Side-chain swaps in a nanobody modelled against a DUF6593 protein

The target is a DUF6593 domain-containing protein from the fungal family Physalacriaceae. The site lies in its N-terminal portion, where strands and neighbouring loops present a mixture of hydrophobic, polar and charged side chains. All structures and outcomes here are computed: a prediction, not an assay, decides each comparison.

Target sequence: MDSVLTLVNPSPPIHLEFDRNSLVNAILLKNSQPAYTIRTKQRTASARTDVVYVRTQEVIASIEIKEIFPDVVTIASVNGGNSAKINKWMKEVQLPDKTRVRVIETAYGRYLWKFHVVHRLALYAESNLETPVAYARPVTRTSPLVLVVESEAMSFFDQIIASFIVREKELRAEESKASRSAGMLVAKNPIVGGWLAGV

The binder is a nanobody (VHH) with this starting sequence: QVQLVESGGALVQPGGSLRLSCAASGFTSSDYMMSWYRQAPGKEREWVAAIITRLNSISYEDSVKGRFTISRDDARNTVYLQMNSLKPEDTAVYYCARFDYENGILLIYWGQGTQVTVSS

Modelled complex:
């Protein structure tokens, strides 16, 4: 059998638009319809963020950030559906070019979140670092945050959305730390002071 | 305490019209999305229309565009779905859902549903 003779056009990528710039309480819109929600409940010593499939109300991923214990994730396809430490699930790995990436293991292989100058974050199969299977379109003054997922990668969307939330929160925290350090230097030297532009 | 109640479902002939209502009570936030969904027997629930108050935007599923109109009456805390040119394939239980932001926290509420039957 010659599979080349039965080529089909791949399904277009899925665009998930965040209704607001939040990784903890937001509606993910697919073609203007609510497809998923991200919802966070505060607990005594932790905060739990659930990604919920709207049509069934099923929680497809949970991320729990804890005050004194390691942060955990719960996804049916990870650790047999039991909670897993985030750093064991999303291992940090340094590539030969010294780029640091976060790696997830899926039933479909290993995938890498890499920084991208245009998309901010892009997810690649380890076997193909040229074409992402998912990527962000970051929020701008005129555009919402969008997560774009290739249709074939929707088969492990639970790991994609959970790892995106974790990775994007890390990146925002690092950017906030860098901005505060620059602002602290400016505040200690009033000659150089000024407001950083926000968007 | 908070409650969504749908009404207006009925048996109607093809080509007929109905207006569904979704009355909300106990909500204090003005930052919400209201959506209509429908579920036909033996099928999964599907999205029909939505109104997002913060974005002042309205959207429809392709098969209902031009026939259905979502609207709101803020004085009565009620969202409507005006359904015109009804077809047998519009037969379903219709649900309203409210995606409500209270102090930045997203909560989702569903009504009990109202039956719409389009049959000659």
């Amino acid at each position: 059998m010659d599979s080349v003779l039965t080529l089909v056009n791949p399904s277009p990528p899925i665009h998930l638009e965040f209704d607001r710039n939040s990784l903890v309480n937001a509606i993910l819109l697919k073609n203007s319809q609510p497809a998923y929600t991200i919802r966070t409940k505060q607990r005594t010593a932790s905060a739990r963020t659930d990604v919920v499939y709207v049509r069934t109300q099923e929680v497809i991923a949970s991320i729990e950030i804890k005050e004194i214990f390691p942060d955990v994730v719960t996804i049916a396809s990870v650790n047999g559906g039991n909670s897993a430490k985030i750093n064991k699930w999303m291992k940090e790995v340094q590539l030969p070019d010294k780029t640091r990436v976060r790696v997830i293991e899926t039933a479909y292989g290993r995938y890498l979140w890499k920084f991208h100058v245009v998309h901010r974050l892009a997810l690649y199969a380890e076997s193909n670092l040229e074409t992402p299977v998912a990527y962000a379109r970051p929020v701008t003054r005129t555009s919402p945050l969008v997560l774009v997922v290739e249709s074939e990668a929707m088969s492990f969307f639970d790991q994609i959305i959970a790892s995106f939330i974790v990775r994007e929160k890390e990146l925002r925290a690092e950017e906030s730390k860098a901005s505060r350090s620059a602002g602290m230097l400016v505040a200690k030297n009033p000659i150089v002071g000024g407001w950083l532009a926000g968007v | 305490q908070v409650q969504l109640v749908e009404s207006g479902g009925a048996l109607v002939q093809p080509g007929g019209s109905l207006r569904l209502s979704c009355a909300a009570s106990g909500f204090t936030s003005s930052d919400y999305m209201m959506s209509w969904y429908r579920q036909a027997p033996g099928k999964e629930r599907e999205w029909v229309a939505a109104i997002i108050t913060r974005l002042n935007s309205i959207s429809y599923e392709d098969s209902v565009k031009g026939r259905f109109t979502i609207s709101r009456d803020d004085a009565r805390n009620t969202v409507y779905l005006q359904m015109n040119s009804l077809k047998p394939e519009d037969t379903a239980v219709y649900y309203c859902a409210r995606f409500d932001y209270e102090n930045g926290i997203l909560l989702i509420y569903w009504g009990q549903g109202t039956q719409v039957t389009v049959s000659s």

Numbering is sequential along each chain, not by an antibody scheme. In the starting model, binder CDR3 lies across target I27, T37 and R39 and reaches the loop bearing D19 and R20. The binder's framework meets target Q33, P34, V54 and R55. Each mutant is made from and compared with the current lead, initially the starting design.

Binder Y101, in CDR3, hydrogen bonds to target D19, R20 and the I27 backbone, and rests against those residues and N25. The swap Y101E is expected to weaken binding greatly and is not kept. The mutant has no reliable placement on the target. Glutamate probably fails to replace the ring's packing, and it brings a negative charge near target D19.

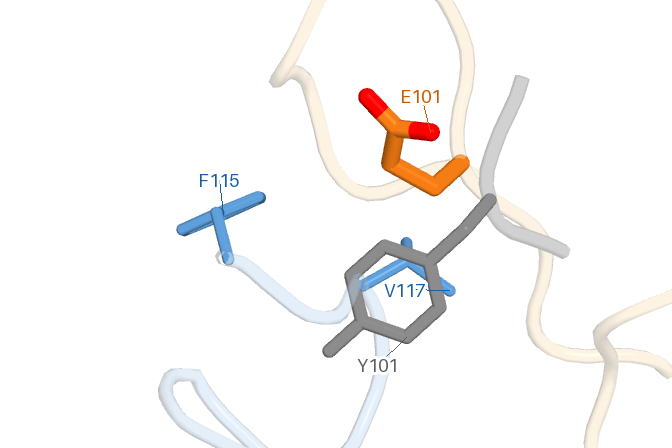
Y101E is shown with the old binder overlaid on the new pose, the old side chain in gray, the new one in orange and target F115 and V117 in blue. Dashes in these pictures mark polar contacts in a single prediction; the discussion ignores those that don't recur across predictions.

Y101E is next paired with L106T. Binder L106, also in CDR3, hydrogen bonds through its backbone to target N25 and lies against N25, A26, I27, T37 and R39. The predicted outcome for binding is a steep decline, and the starting design stays. The pose is again uncertain. Since Y101E alone has a similar effect, the pair says little about L106T.

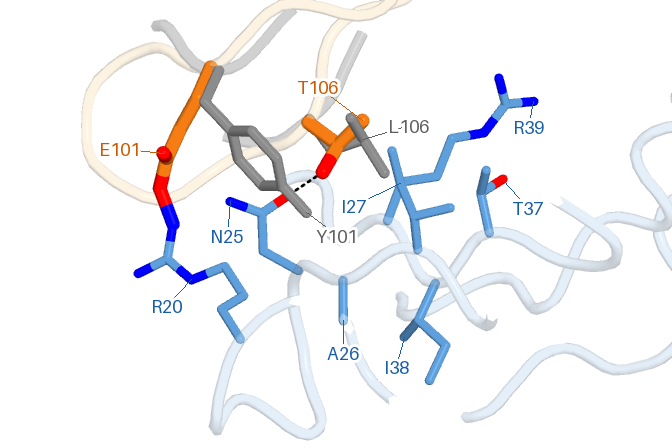
Y101E and L106T are shown with target R20, N25, A26, I27, T37, I38 and R39.

I52V shortens a CDR2 side chain that only grazes target L29. The binder bearing it is predicted to outperform the current lead and takes its place. V52 makes no consistent target contact, and binder Y101 stops packing against target I27. These contacts do not explain the gain.

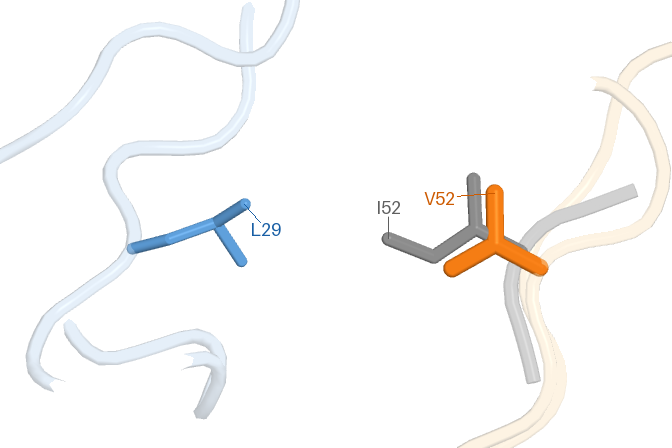
I52V is shown with target L29.

Binder F99, in CDR3, sits against target I27, P34, T37 and V54. F99R is expected to weaken binding sharply and is dropped. No dependable pose emerges. A likely reason is that this largely nonpolar patch suits an aromatic ring and offers little to offset the cost of burying a charge.

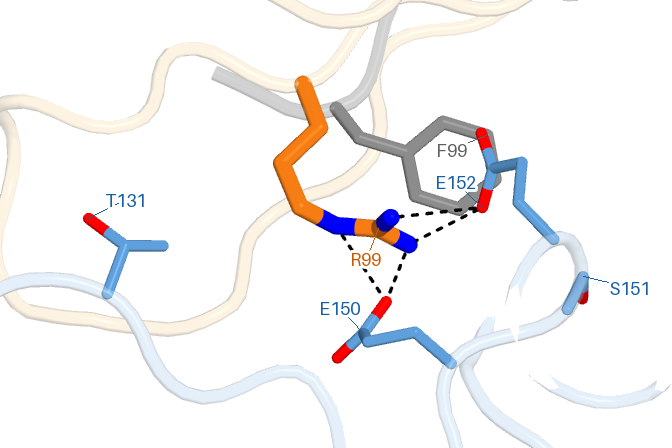
F99R is shown with target T131, E150, S151 and E152, the old binder overlaid on the new pose.

The swap Y101S replaces the tyrosine that hydrogen bonds to target D19, R20 and the I27 backbone. The computed outcome for binding is a large decline, so tyrosine stays. The mutant cannot be placed with confidence. Serine retains a hydroxyl, but is probably too short to reach the same partners or cover the surface beneath the ring.

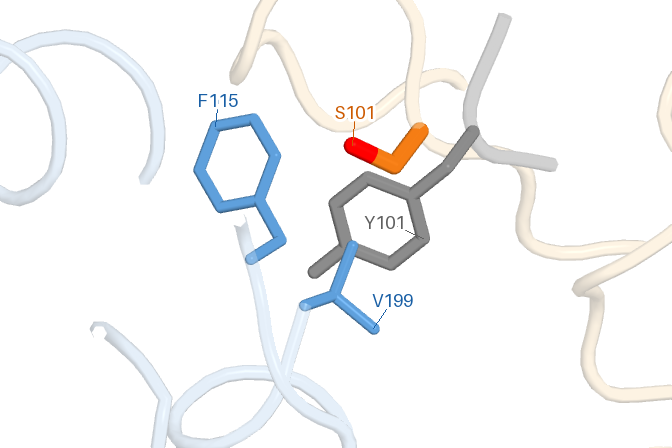
Y101S is shown with target F115 and V199, the old binder overlaid on the new pose.

I105L alters a CDR3 residue in marginal contact with target N25 and T40. The binder bearing it is predicted to perform like the current lead, and the swap is not carried forward. Leucine brushes the same residues, suggesting that this peripheral position does not distinguish between the two isomers.

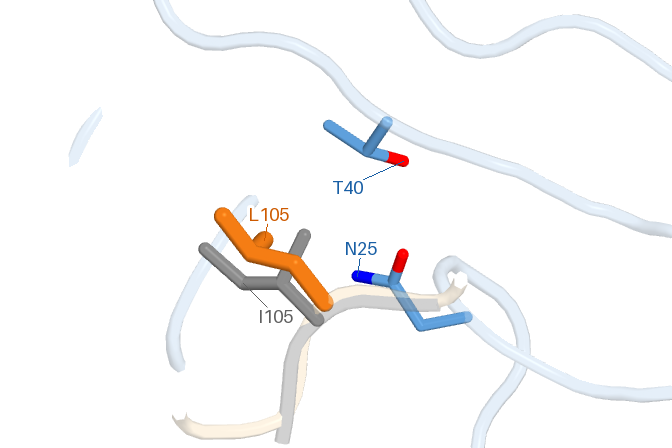
I105L is shown with target N25 and T40.

S59L and L106T together alter a CDR2 serine that grazes target S32 and the leucine that spans target N25, A26, I27, T37 and R39. The pair is expected to weaken binding greatly, and neither swap is kept. The pose is uncertain. Threonine may cover the strands less well, or leucine may crowd the target's S32 loop, but neither swap is tested alone.

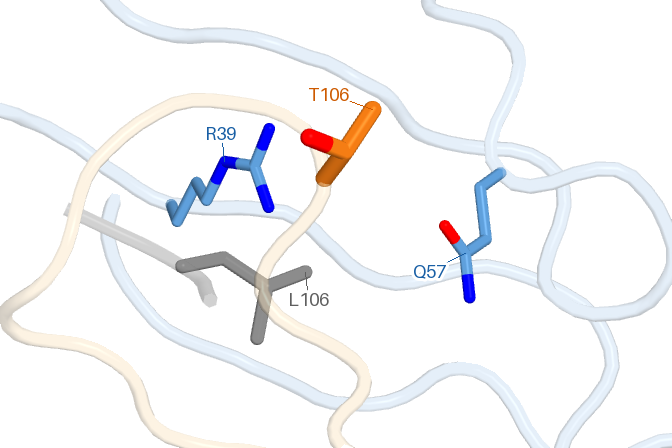
L106T is shown with target R39 and Q57, the old binder overlaid on the new pose.

Another mutant combines D31Q with I105L. Binder D31, in CDR1, forms a salt bridge with target R20, while I105 skims target N25 and T40. The predicted outcome for binding is a steep decline, leaving the current lead in place. L105 keeps its light contacts, but Q31 has no stable partner. Binder Y101 also loses its hydrogen bond to target R20, and binder W47 its packing against target P34. Because I105L alone is about neutral, the likely cause is D31Q, whose uncharged amide cannot form the salt bridge.

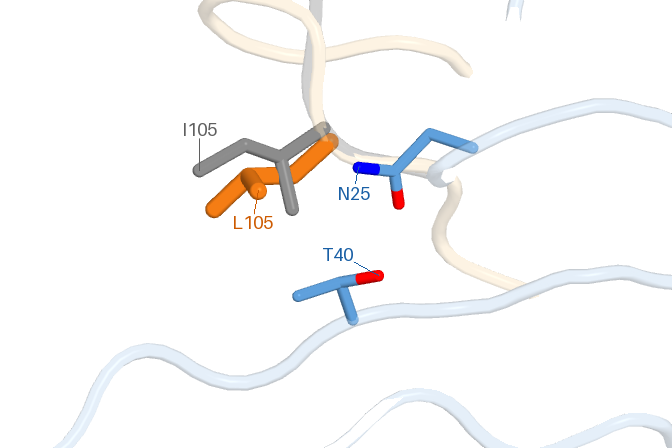
I105L is shown with target N25 and T40.

V52I and T53K change adjacent CDR2 residues, neither in consistent contact with the target. The binder bearing both is predicted to outperform the current lead and replaces it. I52 grazes target L29 again, and K53 has no stable partner. Elsewhere, binder Y37 gains hydrogen bonds to target Q57 and the V54 backbone, and binder E46 takes over from E44 in pairing with target R55. Binder F99 leaves target I27 and P34. Since V52I restores the original residue, the gain over the starting design belongs to T53K. Its effect appears indirect, perhaps through a change in how the framework sits.

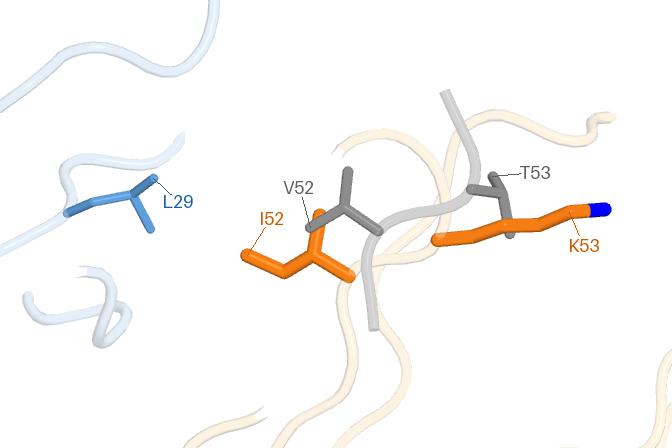
V52I and T53K are shown with target L29.

In the current lead, binder Y101 still hydrogen bonds to target D19, R20 and the I27 backbone, and rests against R20 and N25. Y101W is expected to weaken binding greatly and is discarded. The mutant finds no reliable pose. Tryptophan is aromatic but bulkier and lacks the hydroxyl. Taken with the glutamate and serine mutants, this suggests that the site favors both the size of tyrosine's ring and the hydroxyl at its tip.

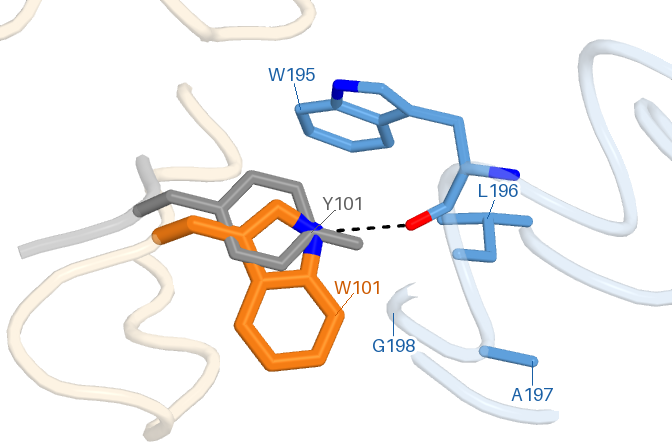
Y101W is shown with target W195, L196, A197 and G198, the old binder overlaid on the new pose.

D31K reverses the charge of the binder residue paired with target R20. The modelled outcome for binding is a large decline, and aspartate stays. K31 makes no lasting contact. The salt bridge from binder R54 to target D19 also disappears, as does the hydrogen bond from binder Y37 to target Q57. Lysine probably turns an attraction to target R20 into a repulsion.

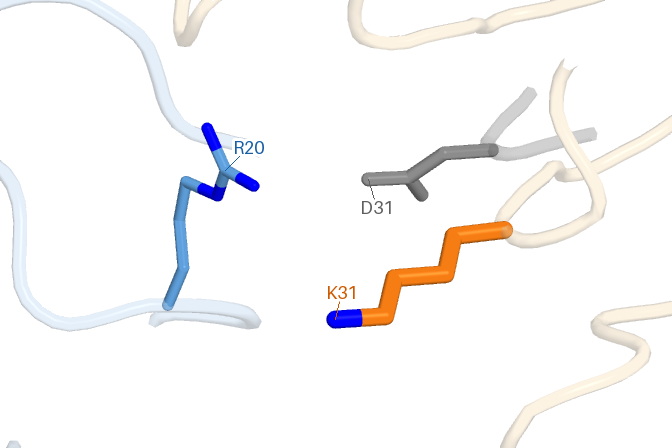
D31K is shown with target R20.

D31E keeps the negative charge that pairs with target R20 and lengthens the side chain by one methylene. The binder bearing it is predicted to underperform the current lead, though less severely than the lysine mutant, and is set aside. E31 does not hold the salt bridge. Binder R54, E46 and W47 also lose interactions with target D19, R55 and V54, respectively. Charge alone therefore seems insufficient, and aspartate's shorter reach probably positions it better.

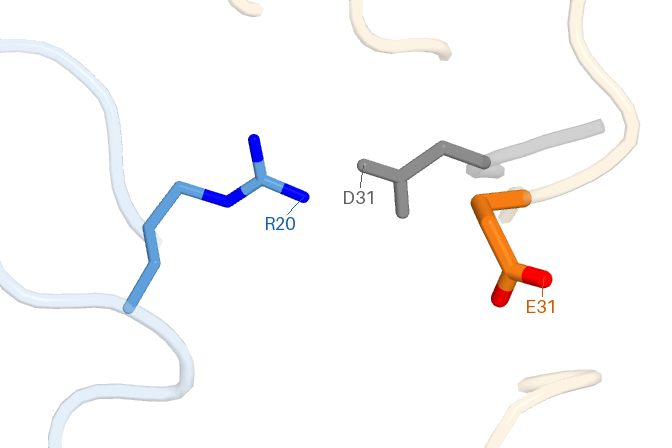
D31E is shown with target R20.

Binder I108, in CDR3, lies against target R39. I108L is expected to weaken binding sharply and is not adopted. Leucine only brushes R39. Binder Y37 loses its hydrogen bonds to target V54 and Q57, and binder W47 leaves target V54, although binder S59 gains a hydrogen bond to the target S32 backbone. A looser hold on R39 may unsettle the framework contacts, even though the swap is chemically conservative.

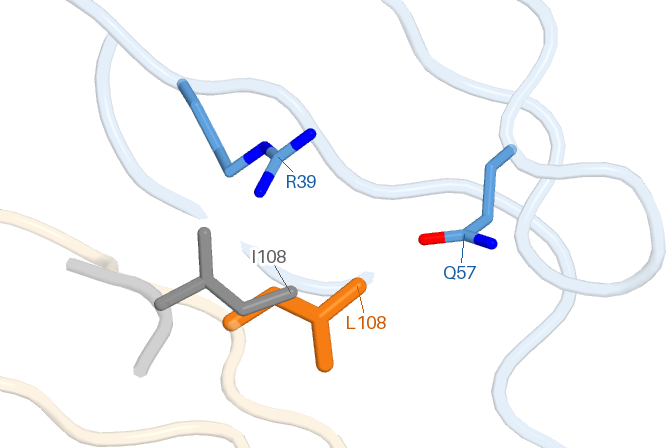
I108L is shown with target R39 and Q57.

Two swaps are made together, L55I and F99V. Binder L55, in CDR2, grazes target L29, and binder F99 now rests against target T37. The predicted outcome for binding is a steep decline, and both are dropped. Neither new residue keeps a stable contact, and the pose moves. Binder E46 and W47 lose their bonds to target R55, and W47 leaves target P34. Loss of the aromatic ring would fit the F99R result, but a contribution from L55I cannot be excluded.

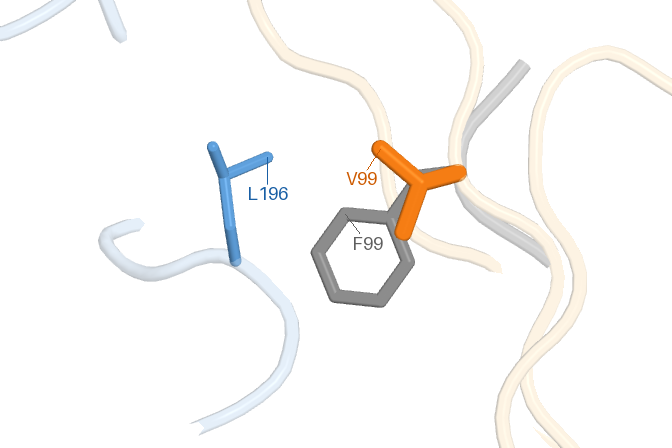
F99V is shown with target L196, the old binder overlaid on the new pose.

S59H puts an imidazole ring where the binder's serine sits against target Q33. The mutant is predicted to fall far short of the current lead and is not retained. H59 packs against target S32 and hydrogen bonds to it. Binder Y37 trades its bonds to target V54 and Q57 for one to the P34 backbone, and target R55 pairs with binder E44 again in place of E46. The larger side chain seems to gain a local bond at the expense of the wider arrangement.

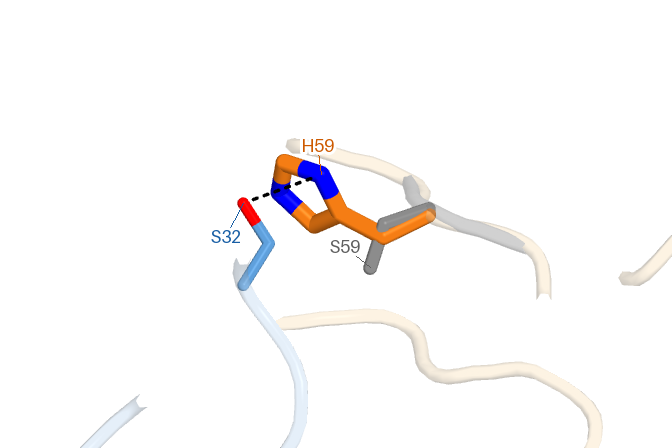
S59H is shown with target S32, the old binder overlaid on the new pose.

I108D places a carboxylate where the binder's isoleucine rests against target R39. The swap is expected to improve binding, and the mutant becomes the current lead. D108 keeps the packing against R39 and adds a salt bridge to it. Binder F99 gains contact with target R39 and Q57, while some framework contacts with target P34 and R55 are lost. Read alongside I108L, this suggests that close engagement of the arginine matters more than hydrophobicity, and that an opposite charge helps secure it.

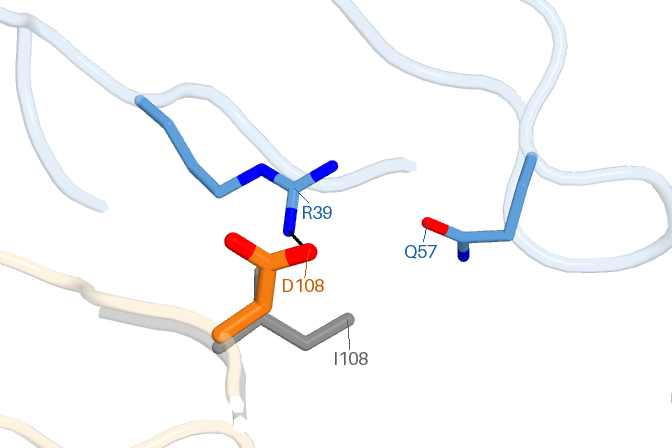
I108D is shown with target R39 and Q57.

R54F and I105N are introduced together. Binder R54, in CDR2, forms a salt bridge with target D19 and hydrogen bonds to its backbone, while lying near the like-charged target R20. Binder I105 skims target N25 and T40. The computed outcome for binding is a large decline, and neither swap is kept. The mutant has no dependable pose. Losing the bonds to D19 may outweigh any relief of repulsion from R20, but the two swaps are not tested separately.

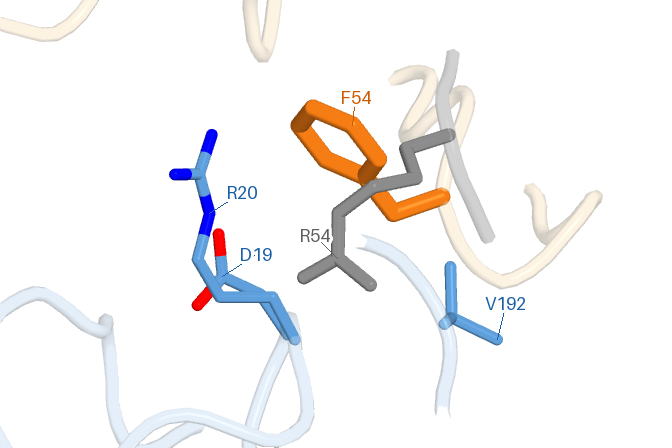
R54F is shown with target D19, R20 and V192, the old binder overlaid on the new pose.

The best design overall carries T53K and I108D. It is predicted to bind far better than the starting design, and its interface is modelled with confidence.

Final sequence: QVQLVESGGALVQPGGSLRLSCAASGFTSSDYMMSWYRQAPGKEREWVAAIIKRLNSISYEDSVKGRFTISRDDARNTVYLQMNSLKPEDTAVYYCARFDYENGILLDYWGQGTQVTVSS

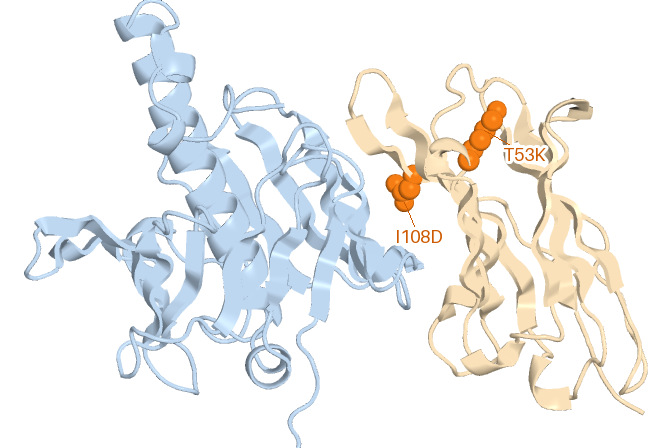
The whole final complex is shown with the target in pale blue, the binder in pale orange and the side chains introduced by T53K and I108D as orange spheres.

The predictions favor a binder that meets this target's charged residues with partners of suitable charge and length: aspartate at binder position 31 for target R20, and aspartate at 108 for target R39. Tyrosine at 101 links target D19, R20 and I27, and none of its tested replacements is tolerated. Phenylalanine at 99 and a small serine at 59 are preferred, and lysine at 53 helps without a consistent contact of its own. Binder R54, opposite target D19, and binder L106, across target N25, T37 and R39, also appear worth keeping, although that evidence comes from paired swaps. Binder framework residues Y37, W47, E61 and W110 complete the modelled interface along the target loop from V54 to Q57, but are not themselves varied.

The predictions argue against neutralizing, reversing or lengthening the acid at binder position 31, replacing the rings at 99 and 101, adding bulk at 59, or loosening the contact between position 108 and target R39. Chemical similarity is a poor guide on its own: isoleucine to leucine is about neutral at peripheral position 105, yet carries a large predicted cost at 108.